# Side-chain replacements in a minibinder against an FeS cluster biogenesis protein

The target is an FeS cluster biogenesis domain-containing protein from Bacillota. Its binding site spans several strands, neighbouring loops and part of a helix, offering both aromatic side chains and exposed backbone.

Target sequence: MIKLEISKEARDYILNNIDAITVESISMASCCGYSNEPVVFEYKPSAPEHYEEVIAGGIKVYVFKEGAVVAPGGARICLADNNSPFKWLNIEGLRYKDYFGGIPESD

Starting binder sequence: NPNKSALELAREAKDSQELNQVIKAMIDDGLKDPDEAVEVVKVALEKVPDAKQKEKNQIVQLVTLVIDGLGGIGEHEYAQKVDDVLEEFLAQQ

Modelled complex:
Amino acid sequence: MIKLEISKEARDYILNNIDAITVESISMASCCGYSNEPVVFEYKPSAPEHYEEVIAGGIKVYVFKEGAVVAPGGARICLADNNSPFKWLNIEGLRYKDYFGGIPESD
Amino acid sequence: NPNKSALELAREAKDSQELNQVIKAMIDDGLKDPDEAVEVVKVALEKVPDAKQKEKNQIVQLVTLVIDGLGGIGEHEYAQKVDDVLEEFLAQQ
């Protein structure tokens, strides 16, 4: 089971009419290969069998499970406040293994 | 339609979730057509002004990922074009 926390600010944001949140692995191309980045979406996945269901702070979170690596202290969902008034959720303490490893993981 | 472009799919999108999926797929496919990426972002941001704030938030987040992705593949001029489109949108909000 993934150890997952949600910040106070993120929890307040989610409680305002969100059915579920989902952490996806998104492939980001680069000149040296691909990195898989966790991105938090405000929906329920259509194929839940590919996700681990985690309850954190009373909120159901779907976490894409293939290649997931959680930091020793666990993962934490936070509210990013970039260019107010726009807000979105992000997650720290979770990474996904890169496809090739052609560049060291910490590239 | 397996032959529809990302731009065609963005223009046909009925709600913000469909727009999110178009942008997400474009990123996952490596942003192979940077010109199209700019146009998809323009269409997506044109379609959301009347959307709920949380729907706008999600699209803006995805647009920042497009900018980061274009920079990551060395397409700095296209990344700047997307950033300019985003900044214009933010200024109108």

The 93-residue binder meets this site mainly through helices 2, 4 and 5. All structures and binding outcomes here are computed, and none has been measured. Each mutant is made from and compared with the baseline, the best design so far.

## Q93→I

Problem: Does Q93→I reduce the binder's affinity for the target?

Solution: No, predicted affinity seems steady with Q93→I. Glutamine and isoleucine both rest against target F86 from the binder's terminal loop, so extra hydrophobicity appears to add little there. The baseline keeps Q93.

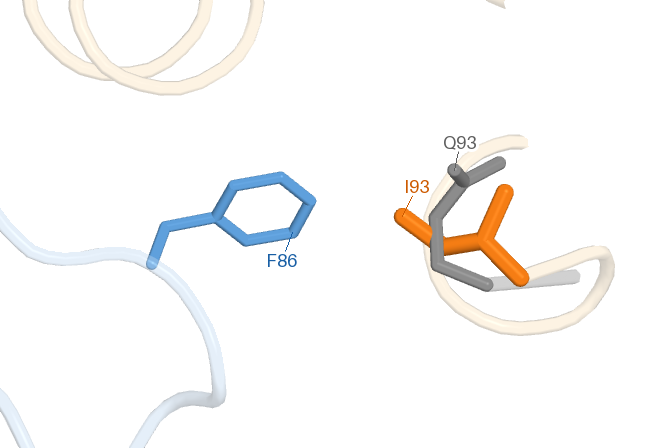
Q93→I beside target F86, with the old side chain gray, the new one orange and the target blue. Dashes in these pictures mark polar contacts in a single prediction; only those that persist from model to model count as bonds in the text.

## L90→I

Problem: If L90→I were adopted, would it be worth keeping for binding purposes?

Solution: Yes, modelled binding improves with L90→I. Either isomer touches target F86 from helix 5, but in the mutant, binder Q61 gains a hydrogen bond to the target's V40 backbone and binder T64 meets target W88. Branching nearer the backbone may subtly change how the helices sit. This mutant becomes the baseline.

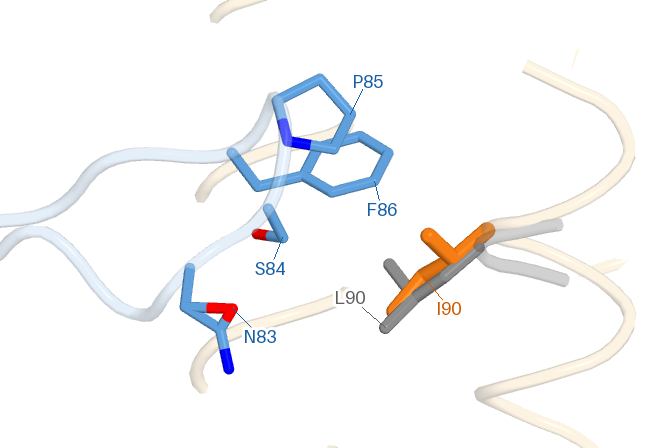
L90→I with target N83, S84, P85 and F86.

## Q58→I

Problem: Does Q58→I improve binding, or is it a liability?

Solution: Neither; Q58→I is predicted to be neutral. On helix 4, glutamine lies against target F41 and hydrogen-bonds to the target's E42 backbone, whereas isoleucine simply touches E42. Binder N57 loses its packing against target K87, while binder Q61 picks up target F41, perhaps offsetting the losses. Q58 stays.

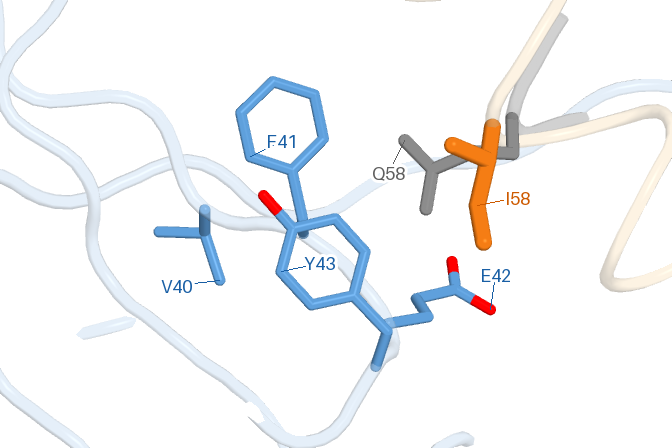
Q58→I with target V40, F41, E42 and Y43.

## Q21→R/K54→Q

Problem: Which better describes Q21→R/K54→Q: a stronger binder than the baseline, or a weaker one?

Solution: Q21→R/K54→Q is predicted to be stronger. On helix 2, Q21 has no lasting target contact, but the longer arginine lies along target Y43 and hydrogen-bonds to the target's K44 backbone. On helix 4, K54 only grazes target Y13, N17 and E42, while glutamine settles against them and hydrogen-bonds to N17 and E42.

Binder Q17 also engages target E42 and Y43, and binder N20 meets target F41, although binder K56, V60 and Q61 lose contacts. This comparison cannot divide the credit between the replacements, and both enter the baseline.

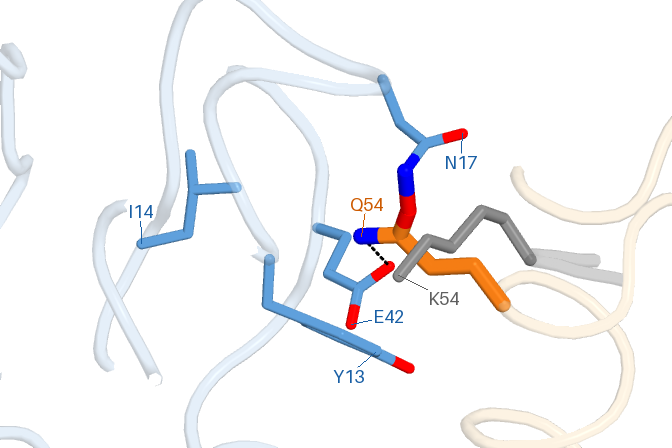
K54→Q with target Y13, I14, N17 and E42.

## R21→E

Problem: Is the interaction with the target likely to be reinforced by R21→E?

Solution: No, R21→E is expected to undermine it. Glutamate keeps none of arginine's hold on target Y43 and K44. Binder Q17 also lets go of target E42 and Y43, and binder N20 of target F41. The shorter, acidic side chain cannot donate a hydrogen bond to a backbone carbonyl, which may loosen this stretch of helix 2. R21 stays.

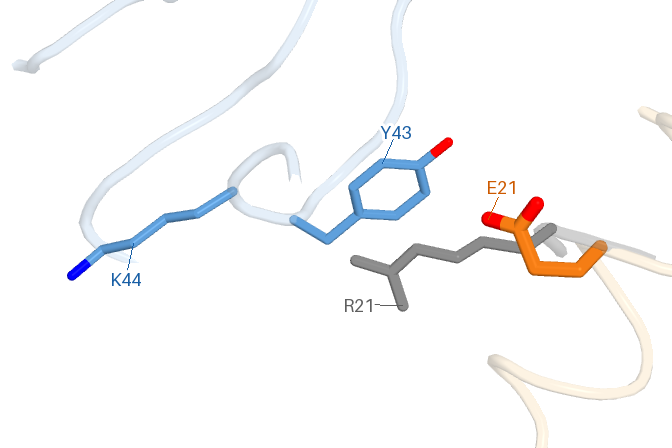
R21→E with target Y43 and K44.

## Q58→F

Problem: Does Q58→F reduce the binder's affinity for the target?

Solution: Yes, predicted affinity falls sharply with Q58→F. In this baseline, glutamine hydrogen-bonds to the target backbone at V40 as well as E42. Phenylalanine touches target V40, F41 and E42 but cannot form those bonds, and binder Q17 and D28 lose their own bonds to the target backbone. Since isoleucine is tolerated in an earlier baseline, the ring's bulk probably matters alongside the lost polarity. Q58 is retained.

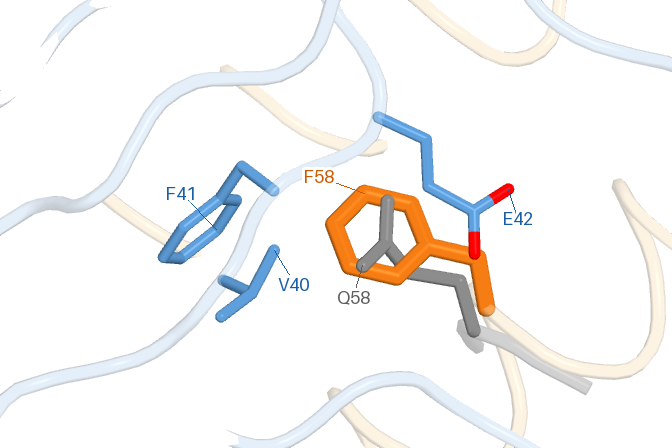
Q58→F with target V40, F41 and E42.

## K24→W

Problem: Would K24→W be worth keeping for binding purposes?

Solution: No, computed binding declines with K24→W. Both side chains reach from helix 2 to target E24, I26 and F41. However, nearby binder Q17 and N20 lose contacts while binder K56, V60 and Q61 regain some. The broad indole may shift the fit toward helix 4 at helix 2's expense. The baseline keeps K24.

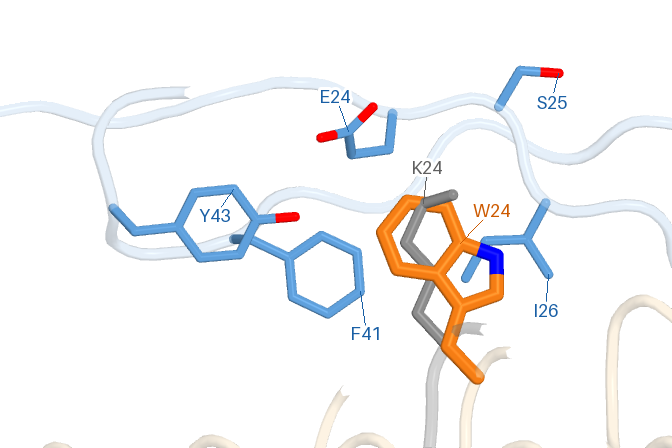
K24→W with target E24, S25, I26, F41 and Y43.

## Q54→H

Problem: Does Q54→H improve binding, or is it a liability?

Solution: Q54→H improves predicted binding. Histidine still nestles against target Y13 and N17 and hydrogen-bonds to target E42, but gives up glutamine's bond to N17 and its packing against E42. The flat, polar ring may suit the surface beside Y13, though the contacts alone do not explain the gain. H54 joins the baseline.

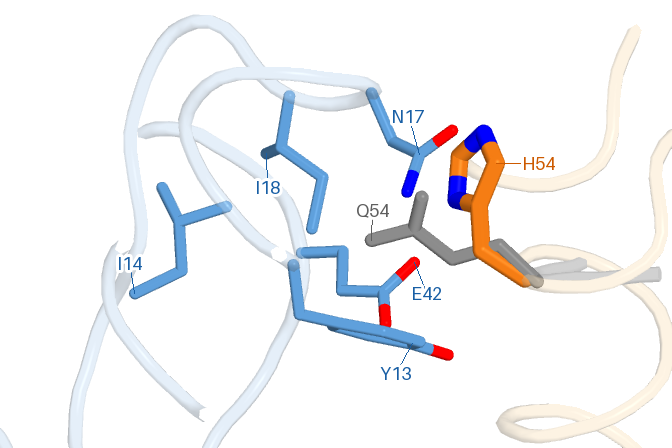
Q54→H with target Y13, I14, N17, I18 and E42.

## Q58→N

Problem: Is the Q58→N mutant a stronger binder than the baseline, or a weaker one?

Solution: Q58→N is modelled as weaker. Asparagine still touches target F41 and E42 and bonds to the E42 backbone, but the bond to target V40 disappears, plausibly because the side chain is one carbon shorter. Binder Q17, N20 and R21 also lose contacts, and gains at binder H54, K56 and N57 apparently do not compensate. Q58 stays.

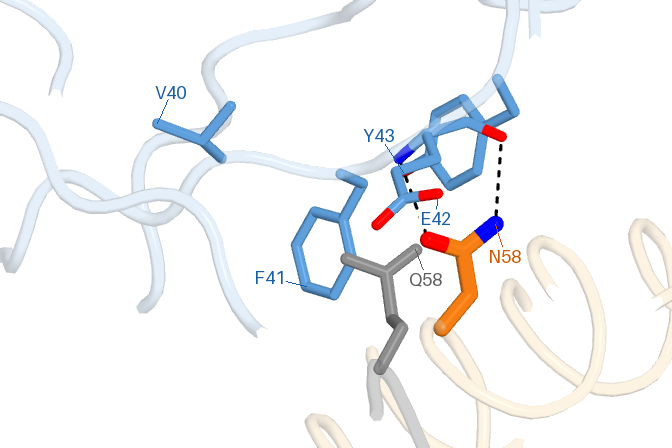
Q58→N with target V40, F41, E42 and Y43.

## D28→E/Q53→E

Problem: Is D28→E/Q53→E likely to reinforce the interaction?

Solution: No, D28→E/Q53→E is predicted to undermine it. On helix 2, aspartate hydrogen-bonds to the target's S27 backbone, whereas the longer glutamate leans on target I26 and S27 without that bond. On helix 4, position 53 loses its faint contact with target F86. Binder I27 and H54 newly touch target M28 and I18, respectively. The missing bond is a plausible cause, but neither replacement is tested alone. Neither is kept.

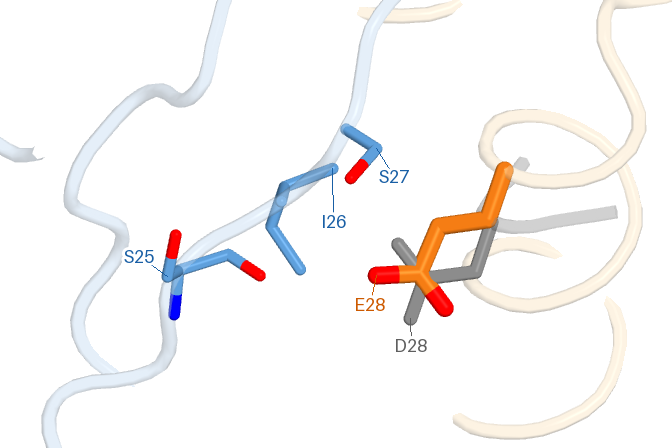
D28→E with target S25, I26 and S27.

## D28→I/L62→T

Problem: Does D28→I/L62→T reduce affinity for the target?

Solution: Yes, D28→I/L62→T greatly lowers predicted affinity. Isoleucine cannot bond to the target's S27 backbone and only skims target I26. On helix 4, the small, polar threonine scarcely reaches target F41, which leucine contacts well. Binder K24 trades packing against target E24 for a salt bridge and gains a hydrogen bond to target Y43. The polar and hydrophobic losses may both contribute, in unknown shares. The baseline is unchanged.

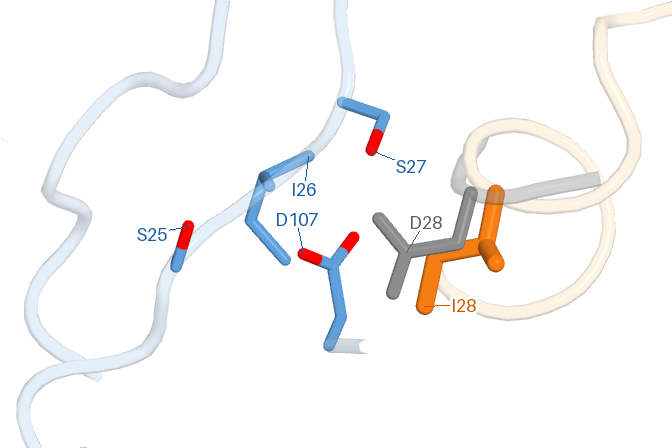
D28→I with target S25, I26, S27 and D107.

## V60→A

Problem: If V60→A were adopted, would it be worth keeping?

Solution: Not especially; computed binding barely changes with V60→A. Alanine, like valine, touches target F86 from helix 4, and binder I90 adds a contact with target P85. A methyl group appears sufficient here. V60 remains.

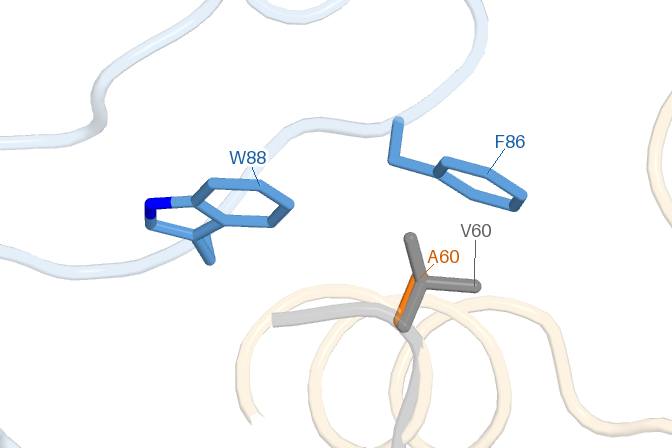
V60→A with target F86 and W88.

## N20→S/T64→N

Problem: Does N20→S/T64→N improve binding, or is it a liability?

Solution: Neither; N20→S/T64→N is modelled as neutral. On helix 2, serine preserves asparagine's contacts with target F41 and Y43. On helix 4, position 64 stays peripheral, brushing target W88 before and target N83 and W88 afterward. These exchanges among small polar residues seem to disturb little, and neither is carried forward.

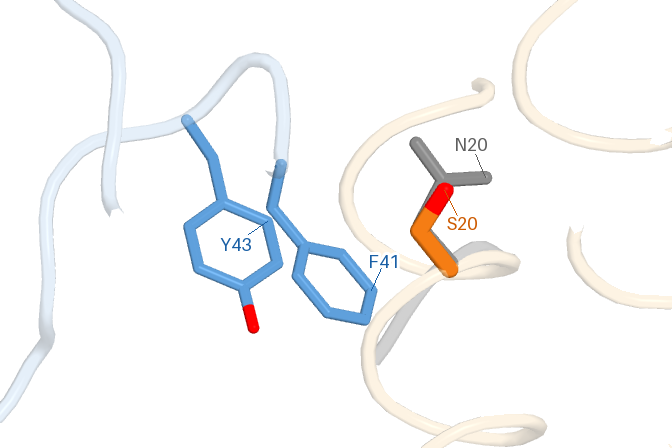
N20→S with target F41 and Y43.

## Q61→I

Problem: Which better describes Q61→I: a stronger binder than the baseline, or a weaker one?

Solution: Q61→I is predicted to be weaker. Both residues sit against target W88 from helix 4, so the contacts leave the decline unexplained. An aromatic neighbour does not necessarily call for a more hydrophobic partner. Q61 stays.

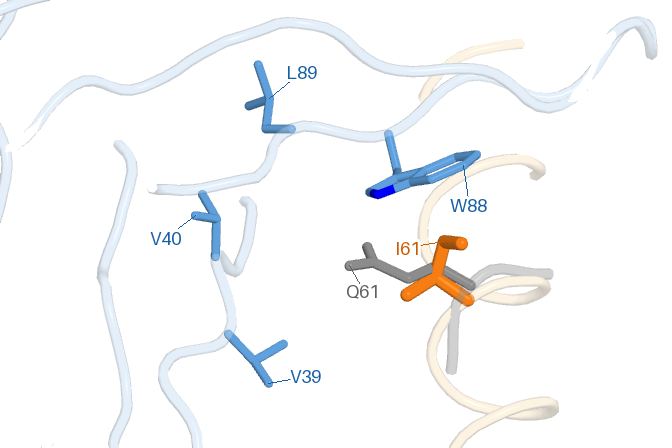
Q61→I with target V39, V40, W88 and L89.

## V22→T

Problem: Is the interaction likely to be reinforced by V22→T?

Solution: No, V22→T is expected to leave it as is. Neither residue at this helix 2 position makes sustained contact with the target, and their similar shapes probably make the exchange easy to accommodate. The baseline keeps V22.

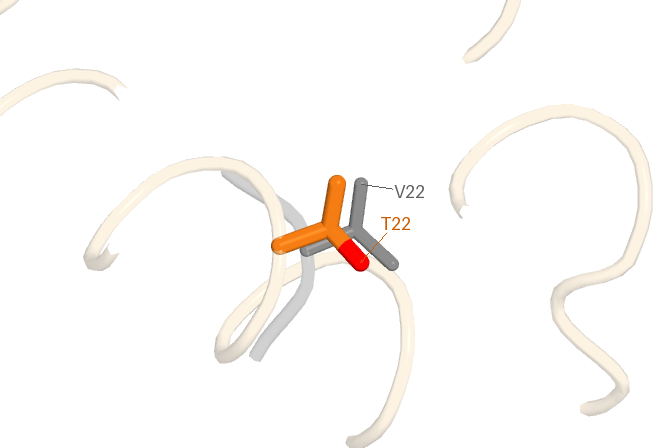
V22→T, with no target residue near enough to draw.

## R21→N/I73→M

Problem: Does R21→N/I73→M reduce the binder's affinity?

Solution: Yes, predicted affinity seems to decrease with R21→N/I73→M. Asparagine loses arginine's contacts with target Y43 and K44, binder Q17 loses its bond to target E42, and binder N20 leaves target F41. On helix 4, methionine touches target A29 just as isoleucine does, while binder L65 and Q93 pick up target M28 and F86, respectively. The resemblance to R21→E points toward position 21, although an effect of methionine cannot be excluded. Neither replacement is kept.

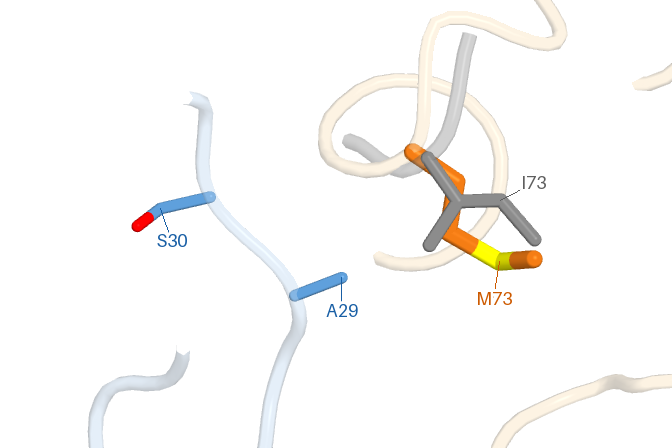
I73→M with target A29 and S30.

## Q21→R/K54→H/L90→I

The best design overall carries Q21→R/K54→H/L90→I and is predicted to bind far better than the start, with a confidently modelled interface.

Final binder sequence: NPNKSALELAREAKDSQELNRVIKAMIDDGLKDPDEAVEVVKVALEKVPDAKQHEKNQIVQLVTLVIDGLGGIGEHEYAQKVDDVLEEFIAQQ

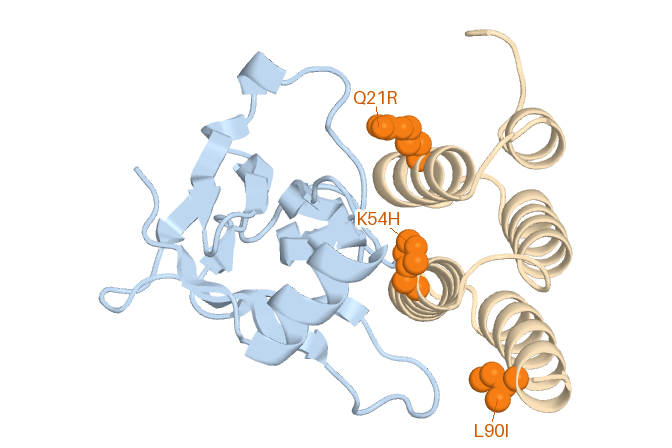
The whole final complex, with the target pale blue, the binder pale orange and the side chains that differ from the start as orange spheres.

On binder helix 2, the predictions favor arginine at 21, long enough to reach target Y43 and the K44 backbone, and lysine at 24 across target E24, I26 and F41. They also favor keeping aspartate at 28 for the target's S27 backbone, though that evidence comes from paired replacements. Binder Q17 and a small polar residue at 20 extend this surface along target F41 to Y43.

On helix 4, they favor histidine at 54 among target Y13, N17 and E42, glutamine at 58 spanning the target's V40 and E42 backbone, and glutamine at 61 beside target W88. Leucine at 62 against target F41 also looks worth preserving, again on paired evidence. On helix 5, isoleucine at 90 is preferred beside target F86. Binder N57 and G72 supply further hydrogen bonds, and binder I27, L65 and F89 hydrophobic contact, but their alternatives are untested.

The predictions discourage the large rings tried at binder positions 24 and 58, a shortened amide at 58, glutamate at 21 and isoleucine at 61. Overall, they favor polar side chains of suitable reach for the target's exposed backbone, with moderate bulk against its aromatic residues.